User: The target is a Zn-ribbon domain-containing OB-fold protein from Chloroflexota.

Target sequence: MADEYPYLLPQPDALTQGYWDALKEHRLVLQRCRSCQTFQHPPDRTCRFCPDEDMTWEEVSGKGTLYTYVIVTQGILGPWRGHDPYNVIQVLPNEVDPASVSVHNNATYNVVYGNAVEVDNDDLEVGMAMEAVFDDVTDDVTILRWKPVS

Starting nanobody, numbered sequentially along the chain: QVQLQESGGGLVQAGGSLRLSCTVSGRTPGYNLDGWFRQAAGKGREFVAAMLVGFGLTYHTDSVKGRFTISKDSAKNTMYLQMNSLKPEDTAVYYCAHLNGAIIDLGDLSKYNWGQGTQVTVSS

A model of the two together, with the target as the first chain:
Amino acid sequence: MADEYPYLLPQPDALTQGYWDALKEHRLVLQRCRSCQTFQHPPDRTCRFCPDEDMTWEEVSGKGTLYTYVIVTQGILGPWRGHDPYNVIQVLPNEVDPASVSVHNNATYNVVYGNAVEVDNDDLEVGMAMEAVFDDVTDDVTILRWKPVS
Amino acid sequence: QVQLQESGGGLVQAGGSLRLSCTVSGRTPGYNLDGWFRQAAGKGREFVAAMLVGFGLTYHTDSVKGRFTISKDSAKNTMYLQMNSLKPEDTAVYYCAHLNGAIIDLGDLSKYNWGQGTQVTVSS
């Protein structure tokens, strides 16, 4: 199962395709419900906040705040493994109401995942201002990263 | 203070299955690791599987991938380790573990809260 690392290449499907298509154009989009106007991420067929099914894609600024992070050192692989530590972060986009953030099934909704770049792991601090970095990792795939606003 | 209680250990024949349970109380809301470690007789405590709460991510050590599955029932505040295709080398005391914080070092065991352990014995 590919549930251990966020660095695997994405597997877009019909539900998420709008998000990945926008990333290739270096745009960040989130779903937004036409009825209640709440932003939603990750995408779903229906709104999580009202009974409506009319979800649209809306471009957002690509700016937000560091909501949380973890740094995984892979200590069980020990000094004999040679792997560098890596981060996994969650960013709250500026357009998203903090009250809409929720935890379901061990995951946090209405935050956007990525990796922090152009910053040392030791310098990450919850609440710091972040901006999107569009990392064209292949001709067909762009991955969202985040860097501190300088 | 976080308190952890394991159950579900026992004696099983090679190729068999067991499901371990860990009830966690006193958990601080937020970002943490819940996981399983094991200690065979005369050896150090080693990582088996973990879940990064809040990120929806799980990890398994290589020797158990495809055989062991970590899961959680949030309504019962219970974490599980489903162990299939058990081998004699899986014989150990299994400990559930909790770590609160943003830095996950699976080799620095001094920062974890531990359960009391449950024995798993796999006979040939």

Model: All structures and effects described here are model predictions, and none has been tested by experiment.

User: What does I104T do in the binder's CDR3?

Model: I104 uses its backbone to hydrogen-bond with the backbone of target I71 and T73. The swap is predicted to impair binding severely, and the mutant has no reliable pose. Threonine could make the same backbone bonds, so isoleucine's larger, nonpolar side chain probably helps seat this segment.

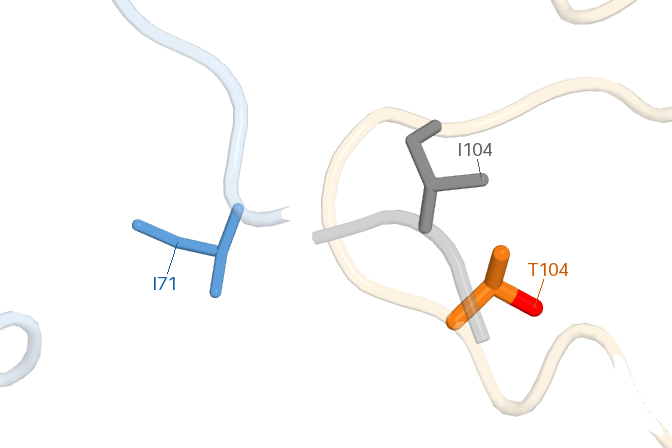
I104T near target I71, with the old side chain in gray, the new one in orange and the target in blue. Throughout, dashed lines are the polar contacts of just the one model drawn; only those that persist from model to model count as bonds in the text.

User: And L52N, in CDR2?

Model: The backbone of L52 hydrogen-bonds to target N106. Asparagine is expected to hurt badly. No dependable placement emerges, so contacts cannot explain the loss, though the loop may need a hydrophobic side chain here.

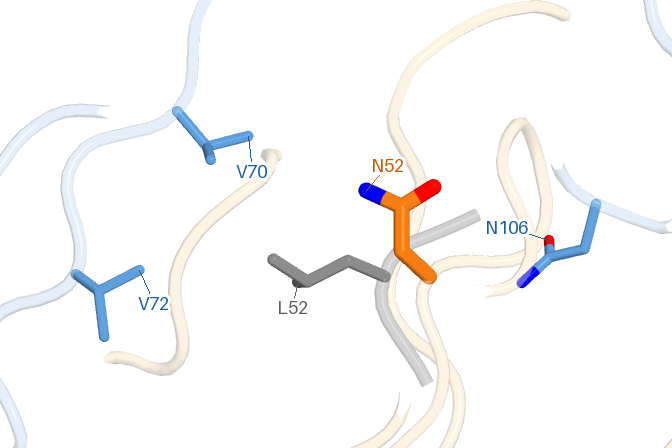
L52N, overlaid on the earlier design's pose, with target V70, V72 and N106.

User: What about G54K together with F55V?

Model: In CDR2, G54 makes backbone hydrogen bonds to target Q90, N106 and T108. F55 nestles among target T68, Y69, V70, V88, I89, Q90 and Y113, while its backbone bonds to N106 and Y113. The pair is computed to be unfavorable, leaving the pose uncertain. Valine may underfill the phenylalanine's site, or lysine may crowd the loop; their effects cannot be separated.

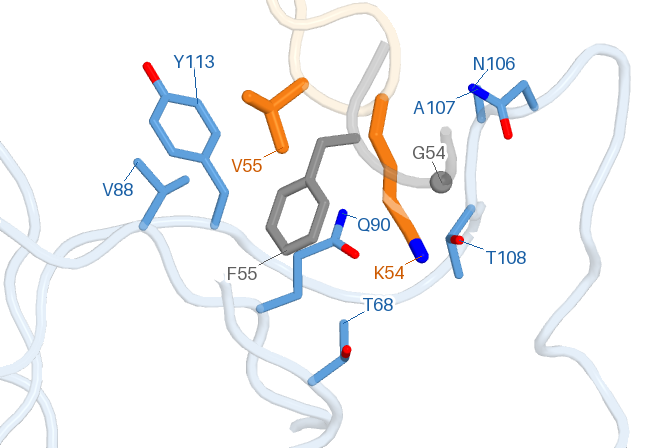
G54K and F55V among target T68, V88, Q90, N106, T108 and Y113.

User: How does Y31R with G54D fare?

Model: Y31, in CDR1, rests against target Y67 and T68, and G54 bonds to target Q90, N106 and T108. Predicted binding is about the same, so the starting sequence remains the working design.

The binder shifts, however. R31 hydrogen-bonds to target T68 and the Y69 backbone and touches V70, while D54 keeps only the bond to target Q90. Binder F55 loses its backbone bonds, but binder L52, L57 and S74 reach target V70, Y113 and N105, respectively. These gains may offset the losses.

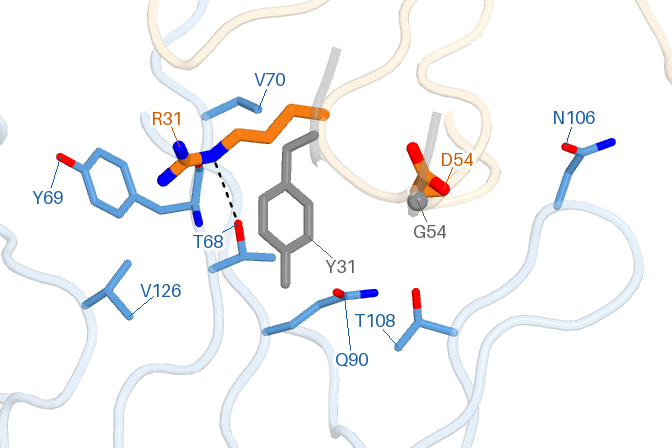
Y31R and G54D with target T68, Y69, V70, Q90, N106 and T108.

User: What happens with G54S alone?

Model: This adds a small side chain to the glycine that bonds to target Q90, N106 and T108. It is expected to hurt, and the mutant cannot be placed with confidence. The original pose may depend on glycine's small size or its freedom to adopt unusual backbone angles.

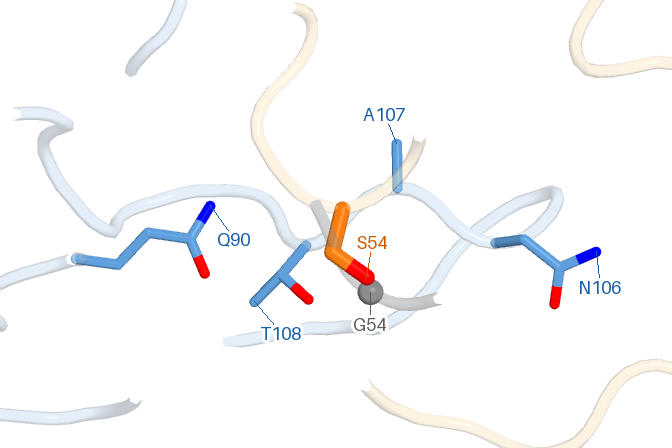
G54S beside target Q90, N106, A107 and T108.

User: And M51L, in CDR2?

Model: M51 lies against target N106. Leucine is predicted to improve binding, and this mutant becomes the working design. L51 only grazes target N106, which also loses contact with binder V53 but gains a hydrogen bond from framework S74. The benefit may come from a small resettling around that target loop.

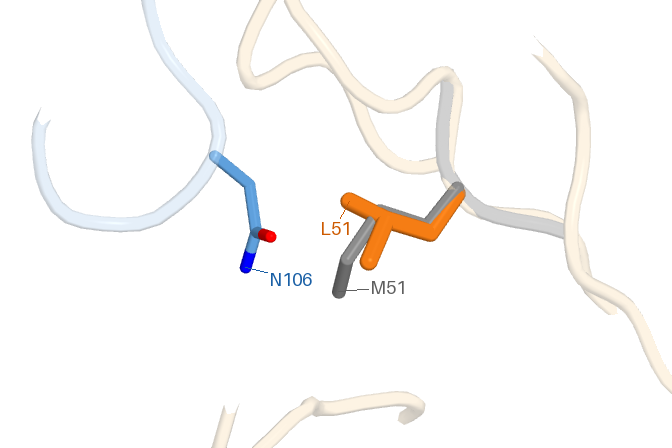
M51L next to target N106.

User: What do G54Q and A102I do together?

Model: G54 still bonds to target Q90, N106 and T108, and A102 in CDR3 pairs with the backbone of target I71. The combination is computed to be strongly unfavorable, with no trustworthy pose. Losing glycine is a plausible cause, but isoleucine's bulk could also contribute.

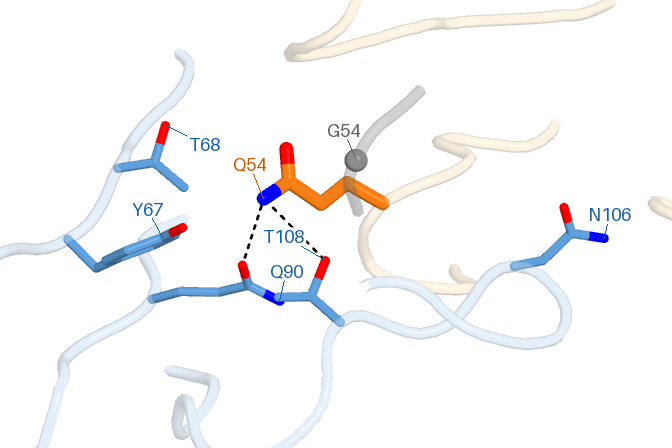
G54Q with target Y67, T68, Q90, N106 and T108.

User: How about A102V with L106F, both in CDR3?

Model: A102 has that backbone bond to target I71, and L106 leans on target I76. The swaps are expected to help, and both join the working design.

V102 keeps the bond and adds contact with target Y69, F106 settles against target L77, and binder L51 closes on target N106. The larger hydrophobic side chains probably cover this surface more fully, although neither swap can be credited alone.

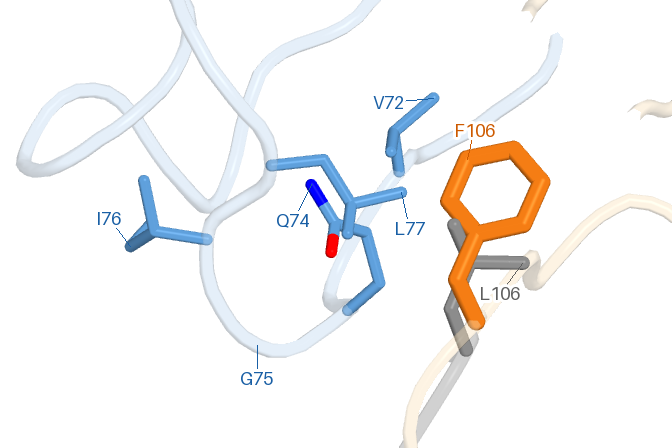
L106F near target V72, Q74, I76 and L77.

User: What does G54Y do?

Model: The glycine it replaces holds target Q90, N106 and T108 through its backbone. Tyrosine is predicted to impair binding. Y54 retains those bonds and reaches target V103, but binder F55 loses its backbone bond to target N106. Accommodating the ring may distort the neighboring backbone.

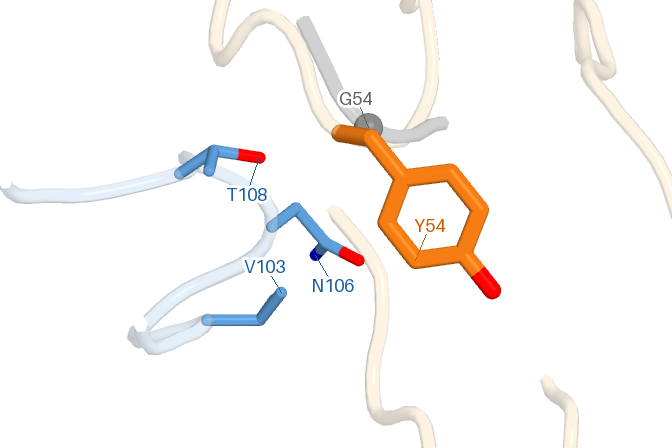
G54Y with target V103, N106 and T108.

User: And G54L?

Model: Starting from the same glycine bonds to target Q90, N106 and T108, leucine is also computed to be unfavorable. Like tyrosine, it preserves them and touches target V103, while the bond from binder F55 to target N106 disappears. The shared pattern suggests that the trouble is bulk, whether aromatic or aliphatic.

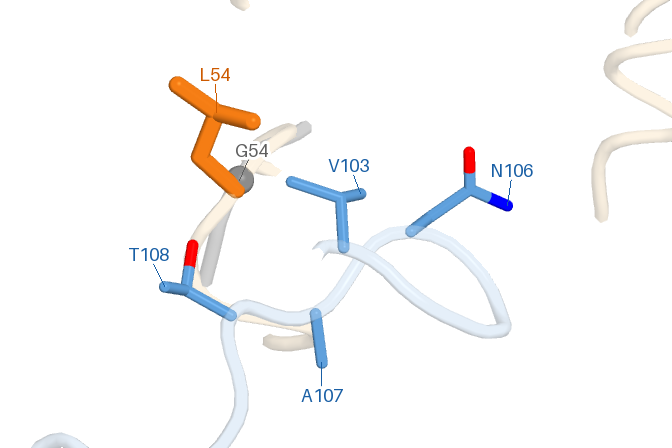
G54L with target V103, N106, A107 and T108.

User: What about Y31V, in CDR1?

Model: In the working design, Y31 touches target T68 and hydrogen-bonds to Q90 and T108. Valine is predicted to improve binding and is carried forward. V31 trades those contacts for one with target V70, which binder I104 now meets too. A snug hydrophobic cluster may be worth more than tyrosine's hydrogen bonds, which must compete with water.

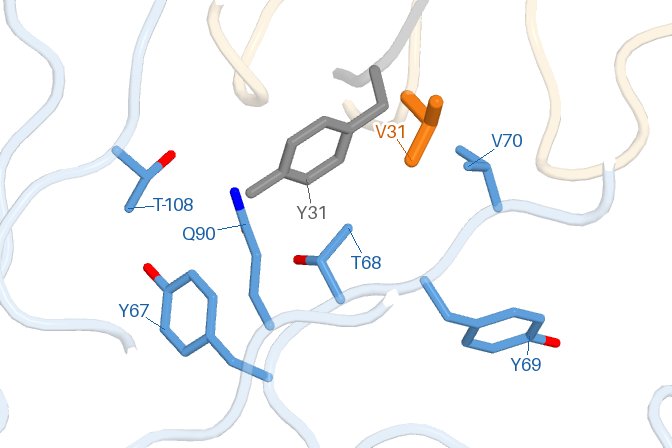
Y31V among target T68, V70, Q90 and T108.

User: How does I104Y fare?

Model: I104 now sits against target V70 and V72, with backbone bonds to I71 and T73. This swap is expected to hurt. Y104 keeps the bonds and target V70 but loses V72. Binder V31 gains target T68, while binder S74 and D105 lose hydrogen bonds to target N106 and T73, respectively. A flat ring probably fits the target's valines less well than isoleucine does.

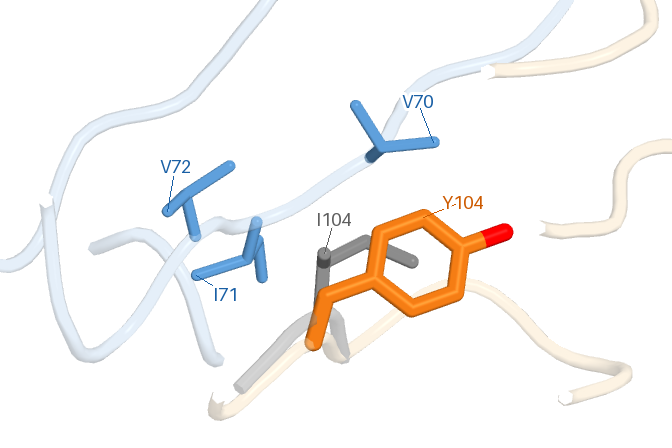
I104Y beside target V70, I71 and V72.

User: And G107Y, in CDR3?

Model: G107 only brushes target Q74. Tyrosine is computed to be roughly neutral, so the working design stays. Y107 lies against target Q74 and I76, but that added contact may only repay the cost of replacing a flexible glycine.

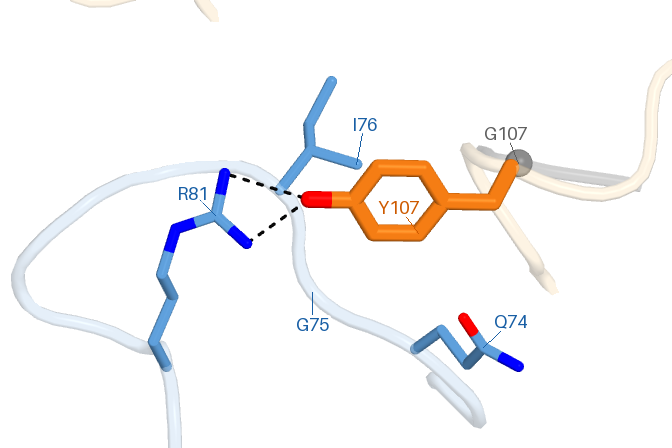
G107Y near target Q74, G75, I76 and R81.

User: What if P29A accompanies G107Y?

Model: P29, in CDR1, has no lasting contact with the target, and G107 skims target Q74. Little change in binding is predicted, and neither swap is kept. A29 likewise makes no consistent contact, Y107 meets target Q74, and binder Y59 gains target I76. The proline seems to matter little here.

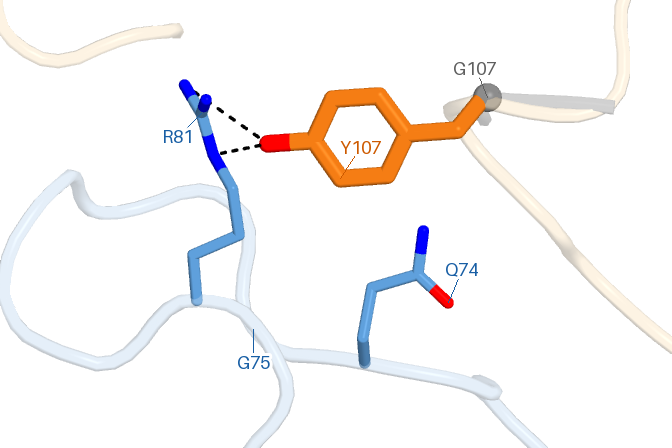
G107Y with target Q74, G75 and R81.

User: What do G56R and Y59F do in CDR2?

Model: G56 pairs with the backbone of target N106, and Y59 touches target L77. Together the swaps are expected to make little difference and are left out. R56 keeps the pairing, bonds to the backbone of target N105 and contacts A107, while F59 moves to target V72. Pinning down a long, charged side chain may cost what it gains, or the swaps may cancel.

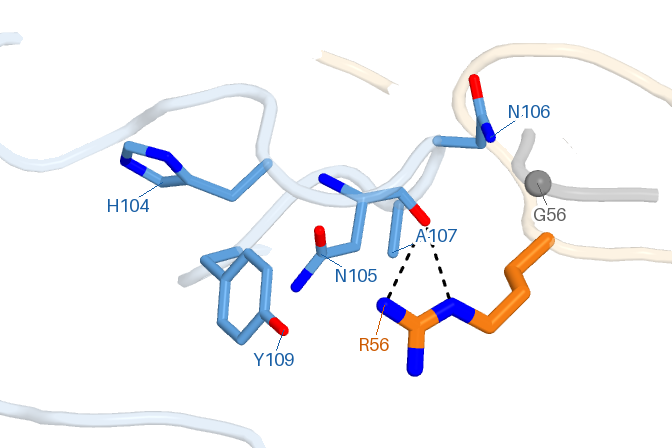
G56R alongside target N105, N106 and A107.

User: And G54N with I104W?

Model: G54 bonds to target Q90, N106 and T108; I104 bonds to target I71 and T73 and touches V70 and V72. This mutant is predicted to impair binding greatly. The backbone bonds survive at both sites, and W104 keeps target V70 but loses V72, as tyrosine did. The contacts alone do not explain so large a drop, and neither swap is isolated.

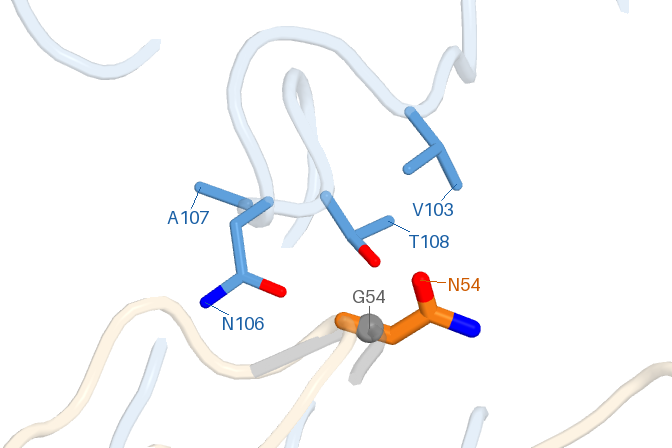
G54N with target V103, N106, A107 and T108.

User: What about I103V, in CDR3?

Model: I103 rests on target I71. The computed effect is about neutral, and isoleucine stays. The shorter V103 makes only glancing contact with target I71 and T73, suggesting that close packing here contributes little.

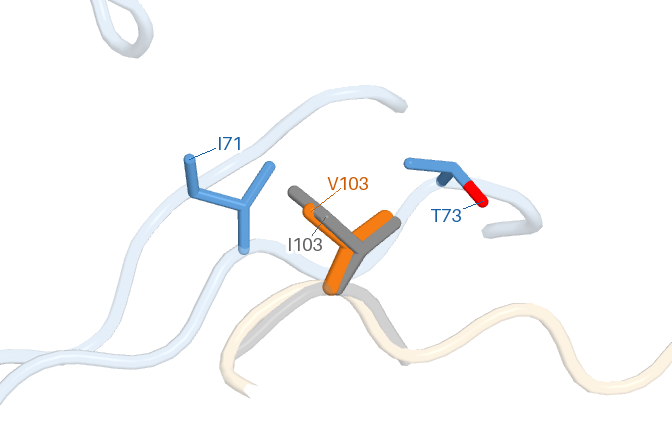
I103V near target I71 and T73.

User: How does L52I fare?

Model: L52 now contacts target V70. Binding is predicted to be essentially unchanged, so leucine is retained. I52 keeps that contact, while binder L57 gains target V88 and binder I104 loses target V70. Taken with the asparagine result, this suggests that hydrophobic character matters more here than branching.

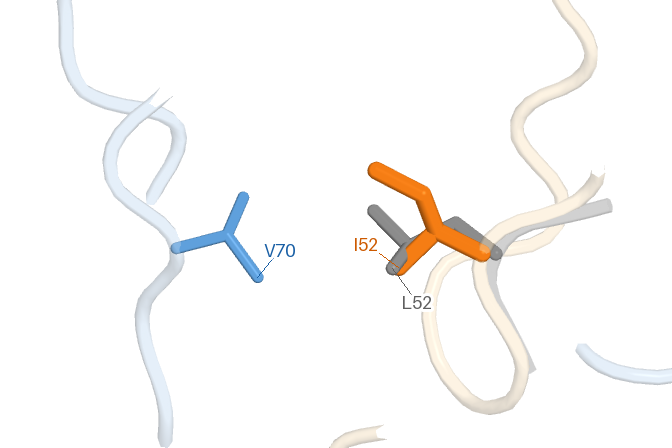
L52I beside target V70.

User: Which design comes out best overall?

Model: It is the working design carrying Y31V, M51L, A102V and L106F: QVQLQESGGGLVQAGGSLRLSCTVSGRTPGVNLDGWFRQAAGKGREFVAALLVGFGLTYHTDSVKGRFTISKDSAKNTMYLQMNSLKPEDTAVYYCAHLNGVIIDFGDLSKYNWGQGTQVTVSS

It is predicted to bind far better than the starting nanobody, with moderate confidence in the modelled interface.

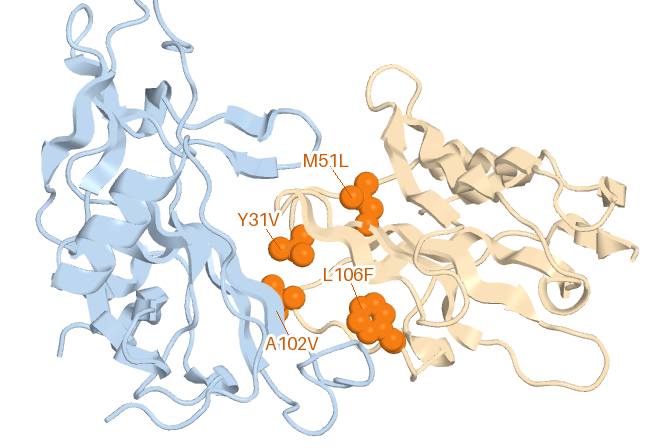
The final complex, with the target in pale blue, the binder in pale orange and the side chains that differ from the start as orange spheres.

User: What does this target want from a binder?

Model: The predictions favor backbone hydrogen bonds surrounded by well-fitted hydrophobic side chains. In CDR2, G54, F55 and G56 bond to target N106, with G54 also holding target Q90 and T108 and the F55 ring lying across the target's strands. In CDR3, positions 102 and 104 pair with the target backbone from I71 to T73.

Around target V70, they favor aliphatic binder residues: valine at 31, leucine or isoleucine at 52, and isoleucine at 104. They also prefer leucine at binder 51, beside target N106. Binder V102 and F106 are favored as a pair, with the valine on target Y69 and the ring ending up against target V72, I76 and L77.

They argue against small polar residues at binder 52 or 104, aromatic rings at 104, and replacing G54, which breaks even only alongside Y31R in a shifted pose. F55 is probably worth keeping, although its swap is never seen alone. Mutants that add contacts at binder 56 or 107 bring no predicted gain, so fit appears to matter more than simply touching more of the target.